# A helical minibinder against a Roadblock/LC7 domain

The binder covered a patch where two helices, a strand and several loops come together on a Roadblock/LC7 domain-containing protein from a candidate division NC10 bacterium. All structures and binding effects described here were computed rather than measured, and may be mistaken.

Target sequence: MTMAEAQIPSEPTASPEATTPRGSRAQAFRETVFELIRLDGVRGGLIVTPDGLVITAELPPRFPVEALAALAATLGRELELGATRLERGAFRTAMFSADDGTVFVGGSPVGYLTLVADRNVNAEAVRAALGRAVDRLRGTWRNAGAA

Starting binder: GKEELKKIMKDLEEYANELEERVKKVAKNNKKQQKFYERRLKEKDELLKKFKEAFEKNDKEKMEEVIFKMEILITILEFFLMEDEPKALAEEAQ

This is the structural model for those sequences.
Amino acid sequence: MTMAEAQIPSEPTASPEATTPRGSRAQAFRETVFELIRLDGVRGGLIVTPDGLVITAELPPRFPVEALAALAATLGRELELGATRLERGAFRTAMFSADDGTVFVGGSPVGYLTLVADRNVNAEAVRAALGRAVDRLRGTWRNAGAA
Amino acid sequence: GKEELKKIMKDLEEYANELEERVKKVAKNNKKQQKFYERRLKEKDELLKKFKEAFEKNDKEKMEEVIFKMEILITILEFFLMEDEPKALAEEAQ
Repeated sequence: MTMAEAQIPSEPTASPEATTPRGSRAQAFRETVFELIRLDGVRGGLIVTPDGLVITAELPPRFPVEALAALAATLGRELELGATRLERGAFRTAMFSADDGTVFVGGSPVGYLTLVADRNVNAEAVRAALGRAVDRLRGTWRNAGAA
Repeated sequence: GKEELKKIMKDLEEYANELEERVKKVAKNNKKQQKFYERRLKEKDELLKKFKEAFEKNDKEKMEEVIFKMEILITILEFFLMEDEPKALAEEAQ
């Protein structure tokens, strides 16, 4: 992280970026959640910290937000631990399906991106979109921190 | 070098302090948010301690790791404020 004039596409700065624009990562996370919940068949989503605090939630009014958050935090921690134990690197995405729908979980530096979807959702499309979102959000971090 | 990393960490610390004061104000009447604030405050203090130790050992890789974790903490605080600070301010205006 360094002081820089601007991150311009046409010409790299002579010096690395000194600081990340304040709030830009948080805004990117919020925009990403909004994009994902608009996918066909997705009913909503949330971000939860590994210790179970809901950072944001966009879910139907009767949806059990606290239960989903607790589940996502528990699963995310265990999947991250499992990926480490199996020497597979950082946890990226997982999904599980029940009779009435599918839950998707993505790893991110701030917590677990969690989506809930209808039983007839195109699960491959949602998982792929979630994976790309995880990669993009992680990329935002490395670019801002490294520059 | 390590002096550049120290300047970066100092800037992050100052910003995190400002965010935590705003979070403290938002959280004052909500027990769950008070626990969030207290945990984030403890995490910041632990990161500052780890950075100082890494600086004394001239451990550049550890300093960069701690800076990365401080940036994560800052983003969590920013996200909390984006979601809850406007609500708290609207409630005070009533």

The binder's third helix made most of the contacts, laying Ile72, Thr75 and Phe79 along a largely hydrophobic stretch that included the target's Trp141, Val110 and Phe29. Its second helix met the target's Asp51 and Leu53.

## The third helix and its flanking salt bridges

Histidines in place of Arg39 and Met82 yielded a looser predicted binder than the start. Arg39 had formed a salt bridge with the target's Asp51, while Met82 lay against target Ala26, Gln27 and Arg30. A mostly neutral ring may be a poor substitute for either, but the candidate could not be placed reliably on the target.

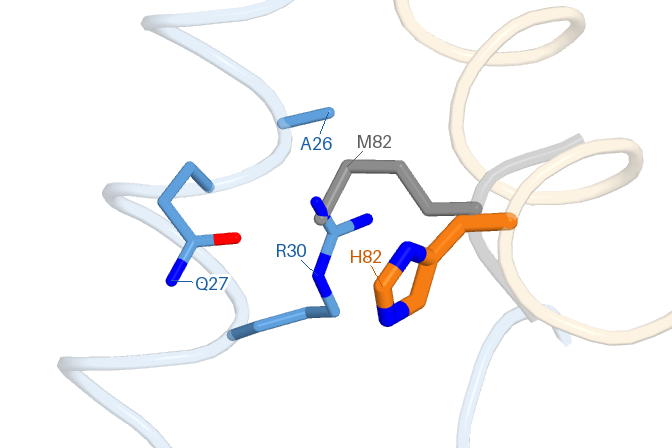
Histidine in place of Met82, with the old side chain gray, the new one orange, and target Ala26, Gln27 and Arg30 blue. Dashes in these pictures mark polar contacts in a single prediction; a bond that most other predictions lack is treated as absent in the text.

Alanine, glutamate and lysine in place of Lys7, Phe68 and Met82 shifted predicted binding unfavorably. Lys7 had no lasting contact, whereas Phe68 had rested on the target's Trp141. Two nonpolar contact residues became charged at once, a plausible cost, though no dependable complex emerged.

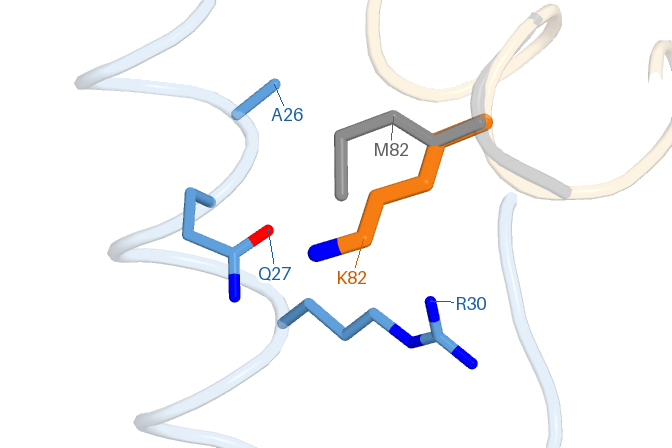
Lysine in place of Met82, overlaid on the earlier pose beside target Ala26, Gln27 and Arg30.

The predicted affinity with lysine in place of Glu71 and valine in place of Glu83 trailed the start by a wide margin. The glutamates had paired with the target's Arg25 and Arg30, respectively. The new geometry was uncertain, but removing both acids and bringing a positive charge toward that Arg25 probably spoiled the electrostatic match.

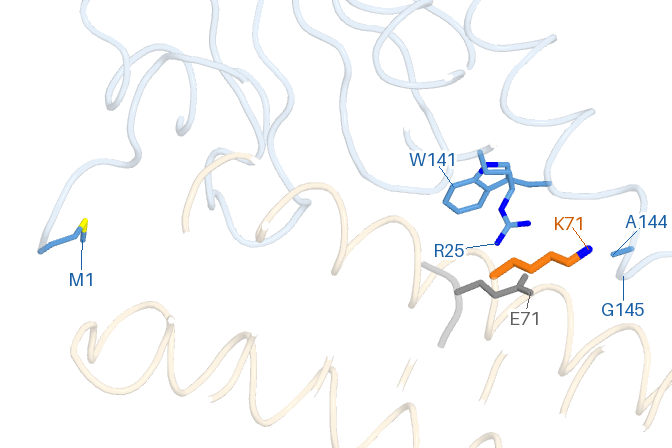
Lysine in place of Glu71, near target Arg25 and Trp141.

With histidine in place of Tyr15 and leucine in place of Glu83, modelled binding weakened. Tyr15 had leaned on the target's Arg22, and leucine could not reproduce the hydrogen bond from Glu83 to target Thr56. Without a trustworthy structure, either mutation could have been responsible.

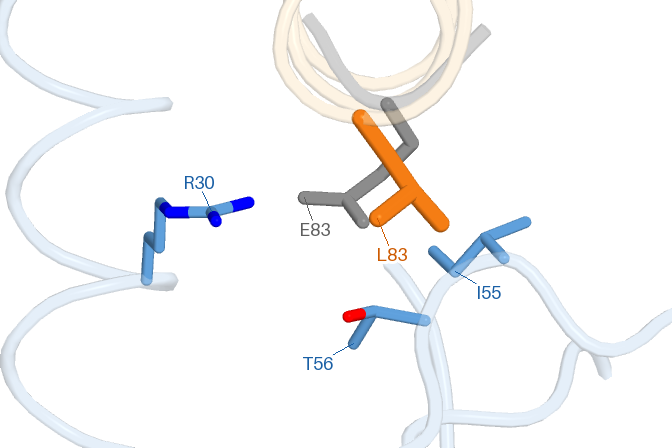
Leucine in place of Glu83, near target Arg30, Ile55 and Thr56.

Valine in place of Thr75 and asparagine in place of Glu83 yielded a binder predicted to be about equivalent to the start, and were not kept. Valine, similar in shape to threonine, retained its contacts with target Arg25, Ala26, Val110 and Trp141. In a shifted pose, asparagine traded the salt bridge for a hydrogen bond to the backbone of target Ile55, suggesting that this bridge was replaceable.

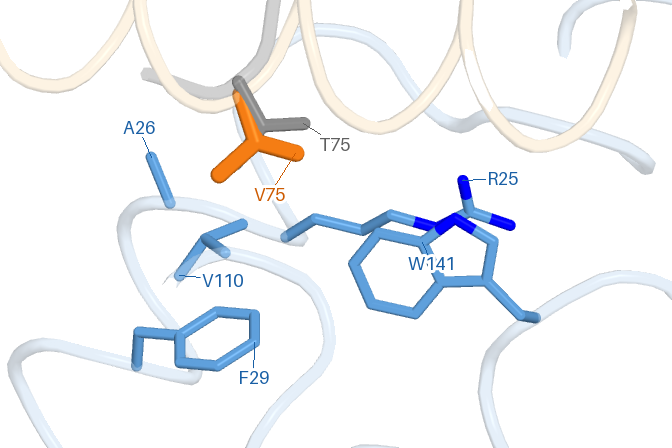
Valine in place of Thr75, among target Arg25, Ala26, Val110 and Trp141.

Glutamine in place of Tyr15 and arginine in place of Glu71 moved computed binding in an unfavorable direction. No clear binding mode was found. Position 71 had again turned positive beside the target's Arg25, which fits repulsion, although losing the tyrosine could also have mattered.

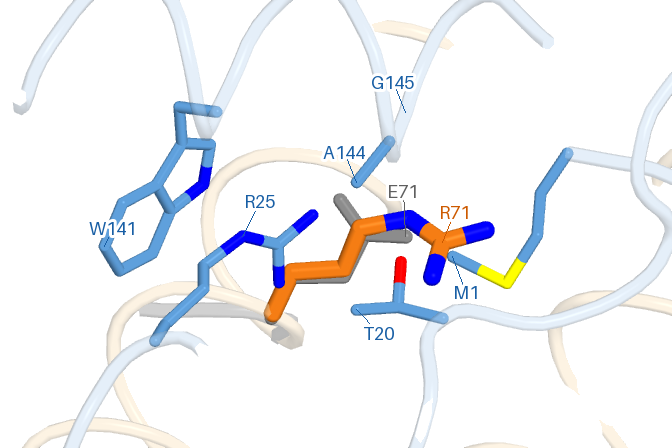
Arginine in place of Glu71, overlaid on the earlier pose near target Arg25 and Trp141.

## The hydrophobic stretch and its rim

The affinity expected from arginine in place of Ile72 and methionine in place of Glu78 fell below that of the start. Ile72 had nestled against target Pro109, Val110 and Trp141, and Glu78 had hydrogen-bonded to the backbone of target Gly23. The new contacts were unresolved, but both mutations seemed mismatched in polarity to their surroundings.

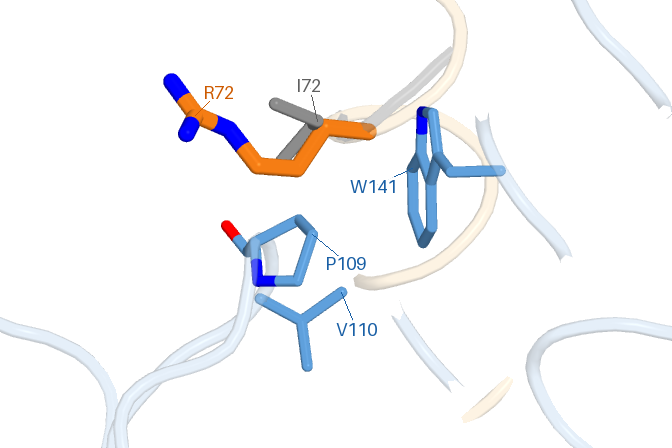
Arginine in place of Ile72, overlaid on the earlier pose against target Pro109, Val110 and Trp141.

With phenylalanine in place of Glu18 and glutamine in place of Met82, predicted binding weakened. Glu18 had made no steady contact, so suspicion fell on the loss of methionine's nonpolar packing, although the mutations were not separated and the binder's placement was uncertain.

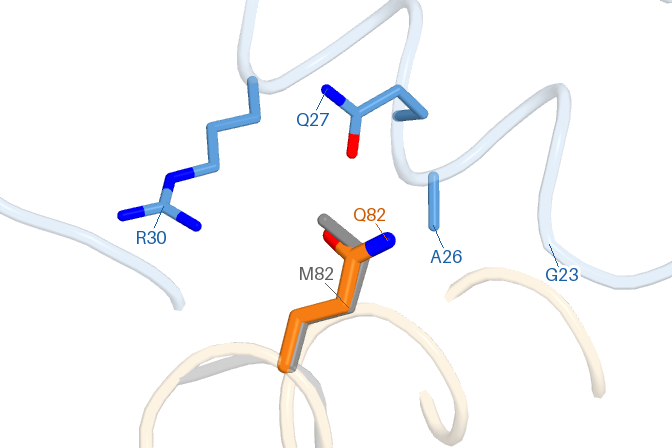
Glutamine in place of Met82, overlaid on the earlier pose beside target Ala26, Gln27 and Arg30.

Leucine, methionine and asparagine in place of Glu18, Phe68 and Phe79 gave a looser modelled binder. Phe79 had sat among target Phe29, Arg30, Ile47, Ile55 and Thr56. A small amide would probably suit that greasy site poorly, but there was no reliable structure to confirm it.

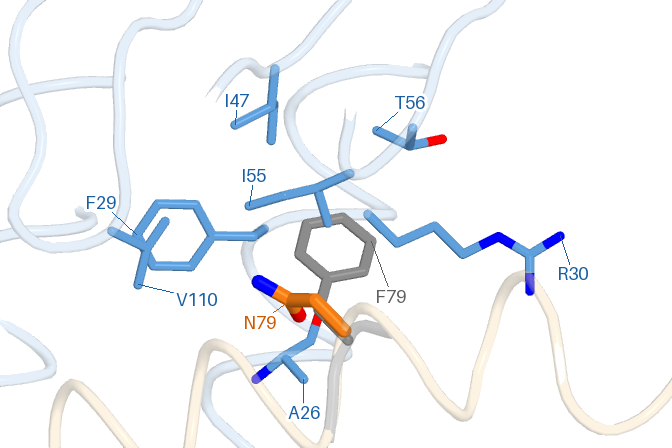
Asparagine in place of Phe79, overlaid on the earlier pose among target Phe29, Ile47 and Ile55.

## The Leu53 loop and the edges of the target's patch

Leucine, lysine and tyrosine in place of Gln33, Phe68 and Asp84 shifted predicted binding favorably. Positions 33 and 84, previously without steady contacts, now both pressed on the target's Leu53, as did the binder's Lys32 in the adjusted pose. Tyr84 also hydrogen-bonded to the backbone of target Val54. Lys68 only grazed target Trp141 and Asn143, so the gain plausibly came from covering the target's leucine. All three mutations were carried forward in the best design so far.

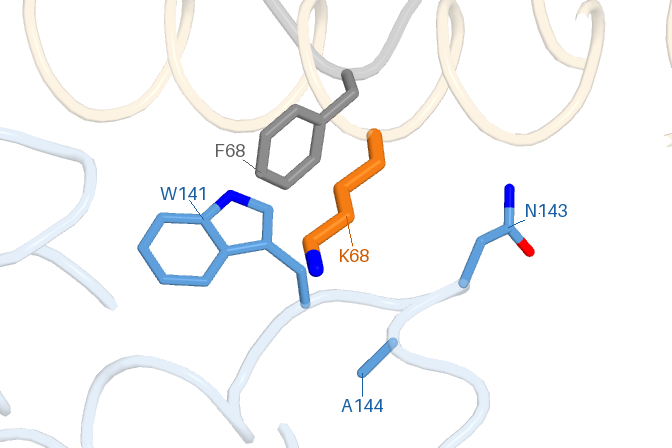
Lysine in place of Phe68, near target Trp141 and Asn143.

The computed affinity with glutamate, alanine and tyrosine in place of Ile72, Met82 and Glu83 trailed that of the best design so far. Ile72 had touched target Pro109 and Trp141, Met82 target Ala26 and Arg30, and Glu83 target Ile55. Charging the first site and trimming the second likely cost packing, though the candidate found no convincing orientation.

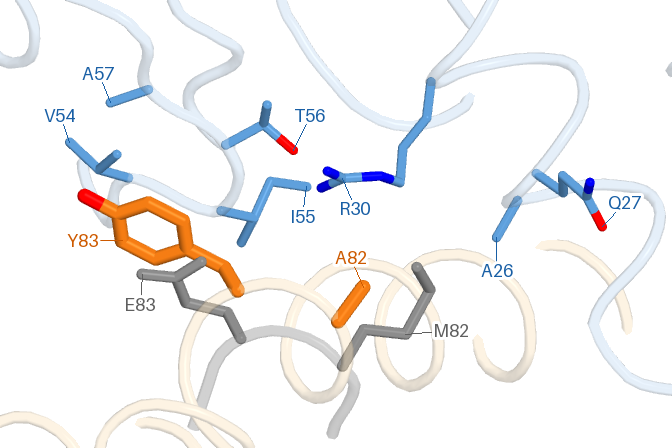
Tyrosine in place of Glu83 and alanine in place of Met82, near target Ala26, Arg30 and Ile55.

With tyrosine in place of Ile8 and glutamine in place of Glu78, predicted binding held roughly steady, and neither was kept. Glutamine preserved the hydrogen bond to the backbone of target Gly23, which apparently needed no charge. Tyr8 gained a contact with target Pro21, while the binder's Met82 lost touch with target Arg30, and its Glu83 with target Ile55.

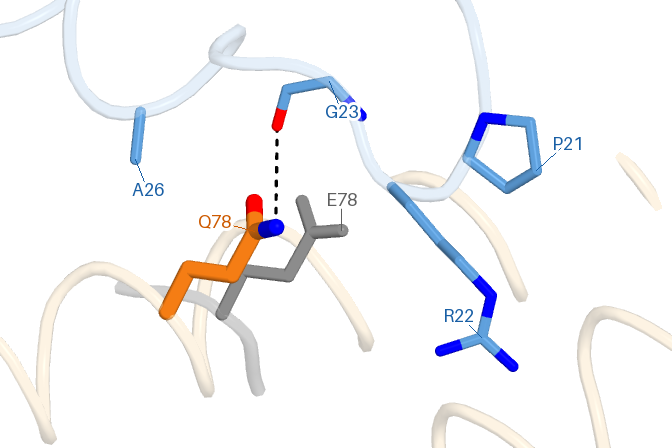
Glutamine in place of Glu78, near target Pro21, Arg22 and Gly23.

Histidine, valine and leucine in place of Arg40, Ile67 and Ile76 yielded a binder modelled as comparable to the best design so far, which stayed unchanged. Leu76 met the target's Val110 as isoleucine had, and position 67 still had no steady partner. His40 gave up a salt bridge to target Asp51, hinting that this pair contributed little.

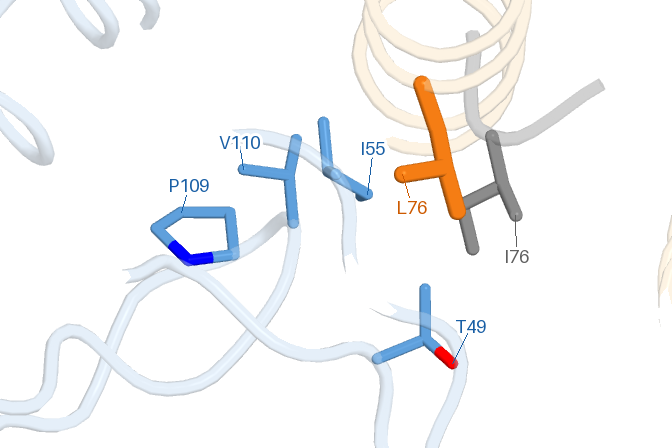
Leucine in place of Ile76, near target Pro109 and Val110.

## Around the target's Phe29 and Trp141

Lysine in place of Glu4 and leucine in place of Phe79 brought a large favorable shift in predicted binding, and both were kept. Leu79 retained the ring's contacts with target Ala26, Phe29, Arg30, Ile55 and Val110, losing Ile47, while the binder's Thr75 newly reached target Phe29. A smaller hydrophobic side chain may have let the helix seat better. Position 4 had no steady contact before or after, but its contribution was not tested separately.

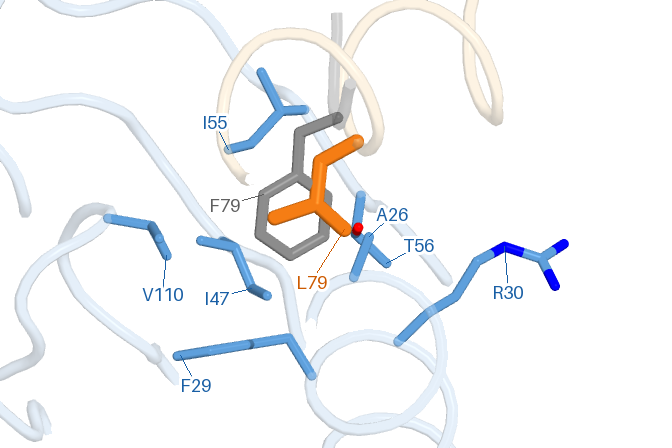
Leucine in place of Phe79, among target Ala26, Phe29, Arg30, Ile55 and Val110.

The predicted affinity conferred by leucines in place of Ile72 and Phe80 fell short of the best design so far. Leu72 kept target Pro109 and Trp141 and added Val110, and Leu80 still met target Leu53. As the binder moved, its Phe36 gained target Thr49 and Asp51 and its Lys68 left target Trp141. These contacts did not readily explain the decline.

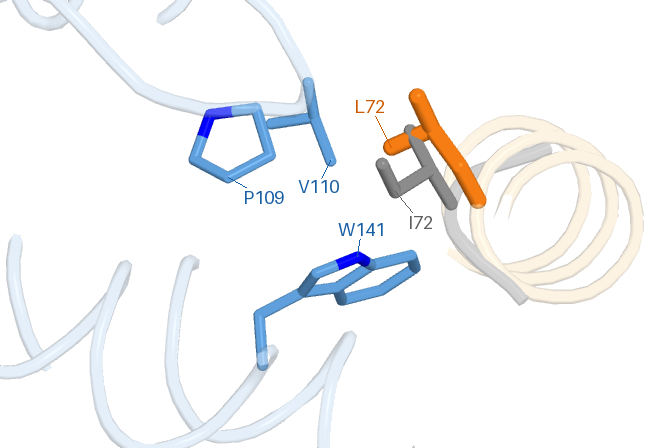
Leucine in place of Ile72, against target Pro109, Val110 and Trp141.

With glutamine in place of Ile8 and arginine in place of Ile72, modelled binding weakened sharply. Neither residue at position 8 engaged the target steadily. Arg72 still lay on target Pro109 and Trp141, but the pose shifted and the binder's Lys68 lost that tryptophan. A long, charged side chain was probably costly on this nonpolar surface.

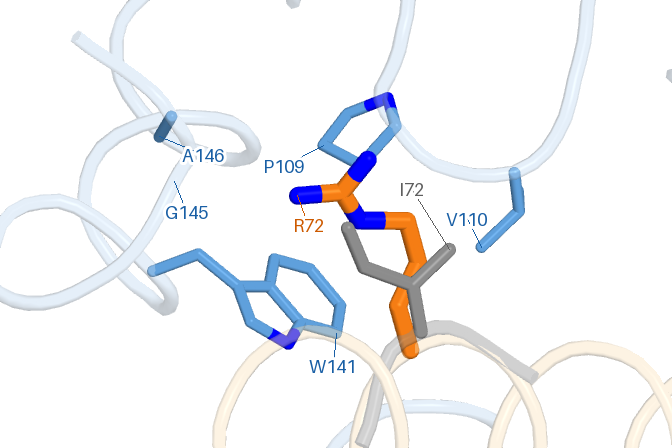
Arginine in place of Ile72, near target Pro109, Val110 and Trp141.

## The whole interface

The best design overall carried Lys4, Leu33, Lys68, Leu79 and Tyr84. It was predicted to bind far better than the start, through a confidently modelled interface.

Final binder: GKEKLKKIMKDLEEYANELEERVKKVAKNNKKLQKFYERRLKEKDELLKKFKEAFEKNDKEKMEEVIKKMEILITILELFLMEYEPKALAEEAQ

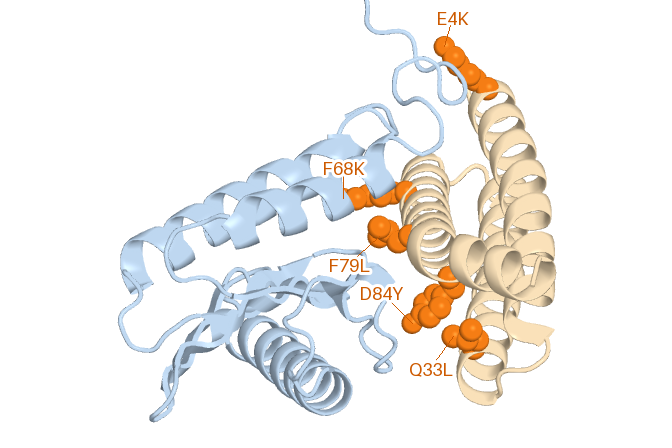
The final complex, with the target pale blue, the binder pale orange, and side chains that differ from the start as orange spheres.

The predictions favored a third helix with a largely nonpolar face: isoleucine at 72 against the target's Pro109 and Trp141, threonine or valine at 75, an aliphatic residue at 76, leucine at 79 beside the target's Phe29, and methionine at 82. They also favored surrounding the target's Leu53 with the binder's Leu33, Phe36, Phe80 and Tyr84. At the rim, they favored glutamate at 71 opposite the target's Arg25, and a side chain at 78 able to hydrogen-bond to the target's backbone.

Because mutations always came in groups, each preference remains an inference. On that footing, the things to avoid in the binder were charge at 72, positive charge at 71, a small polar residue at 79, and polar or very short side chains at 82.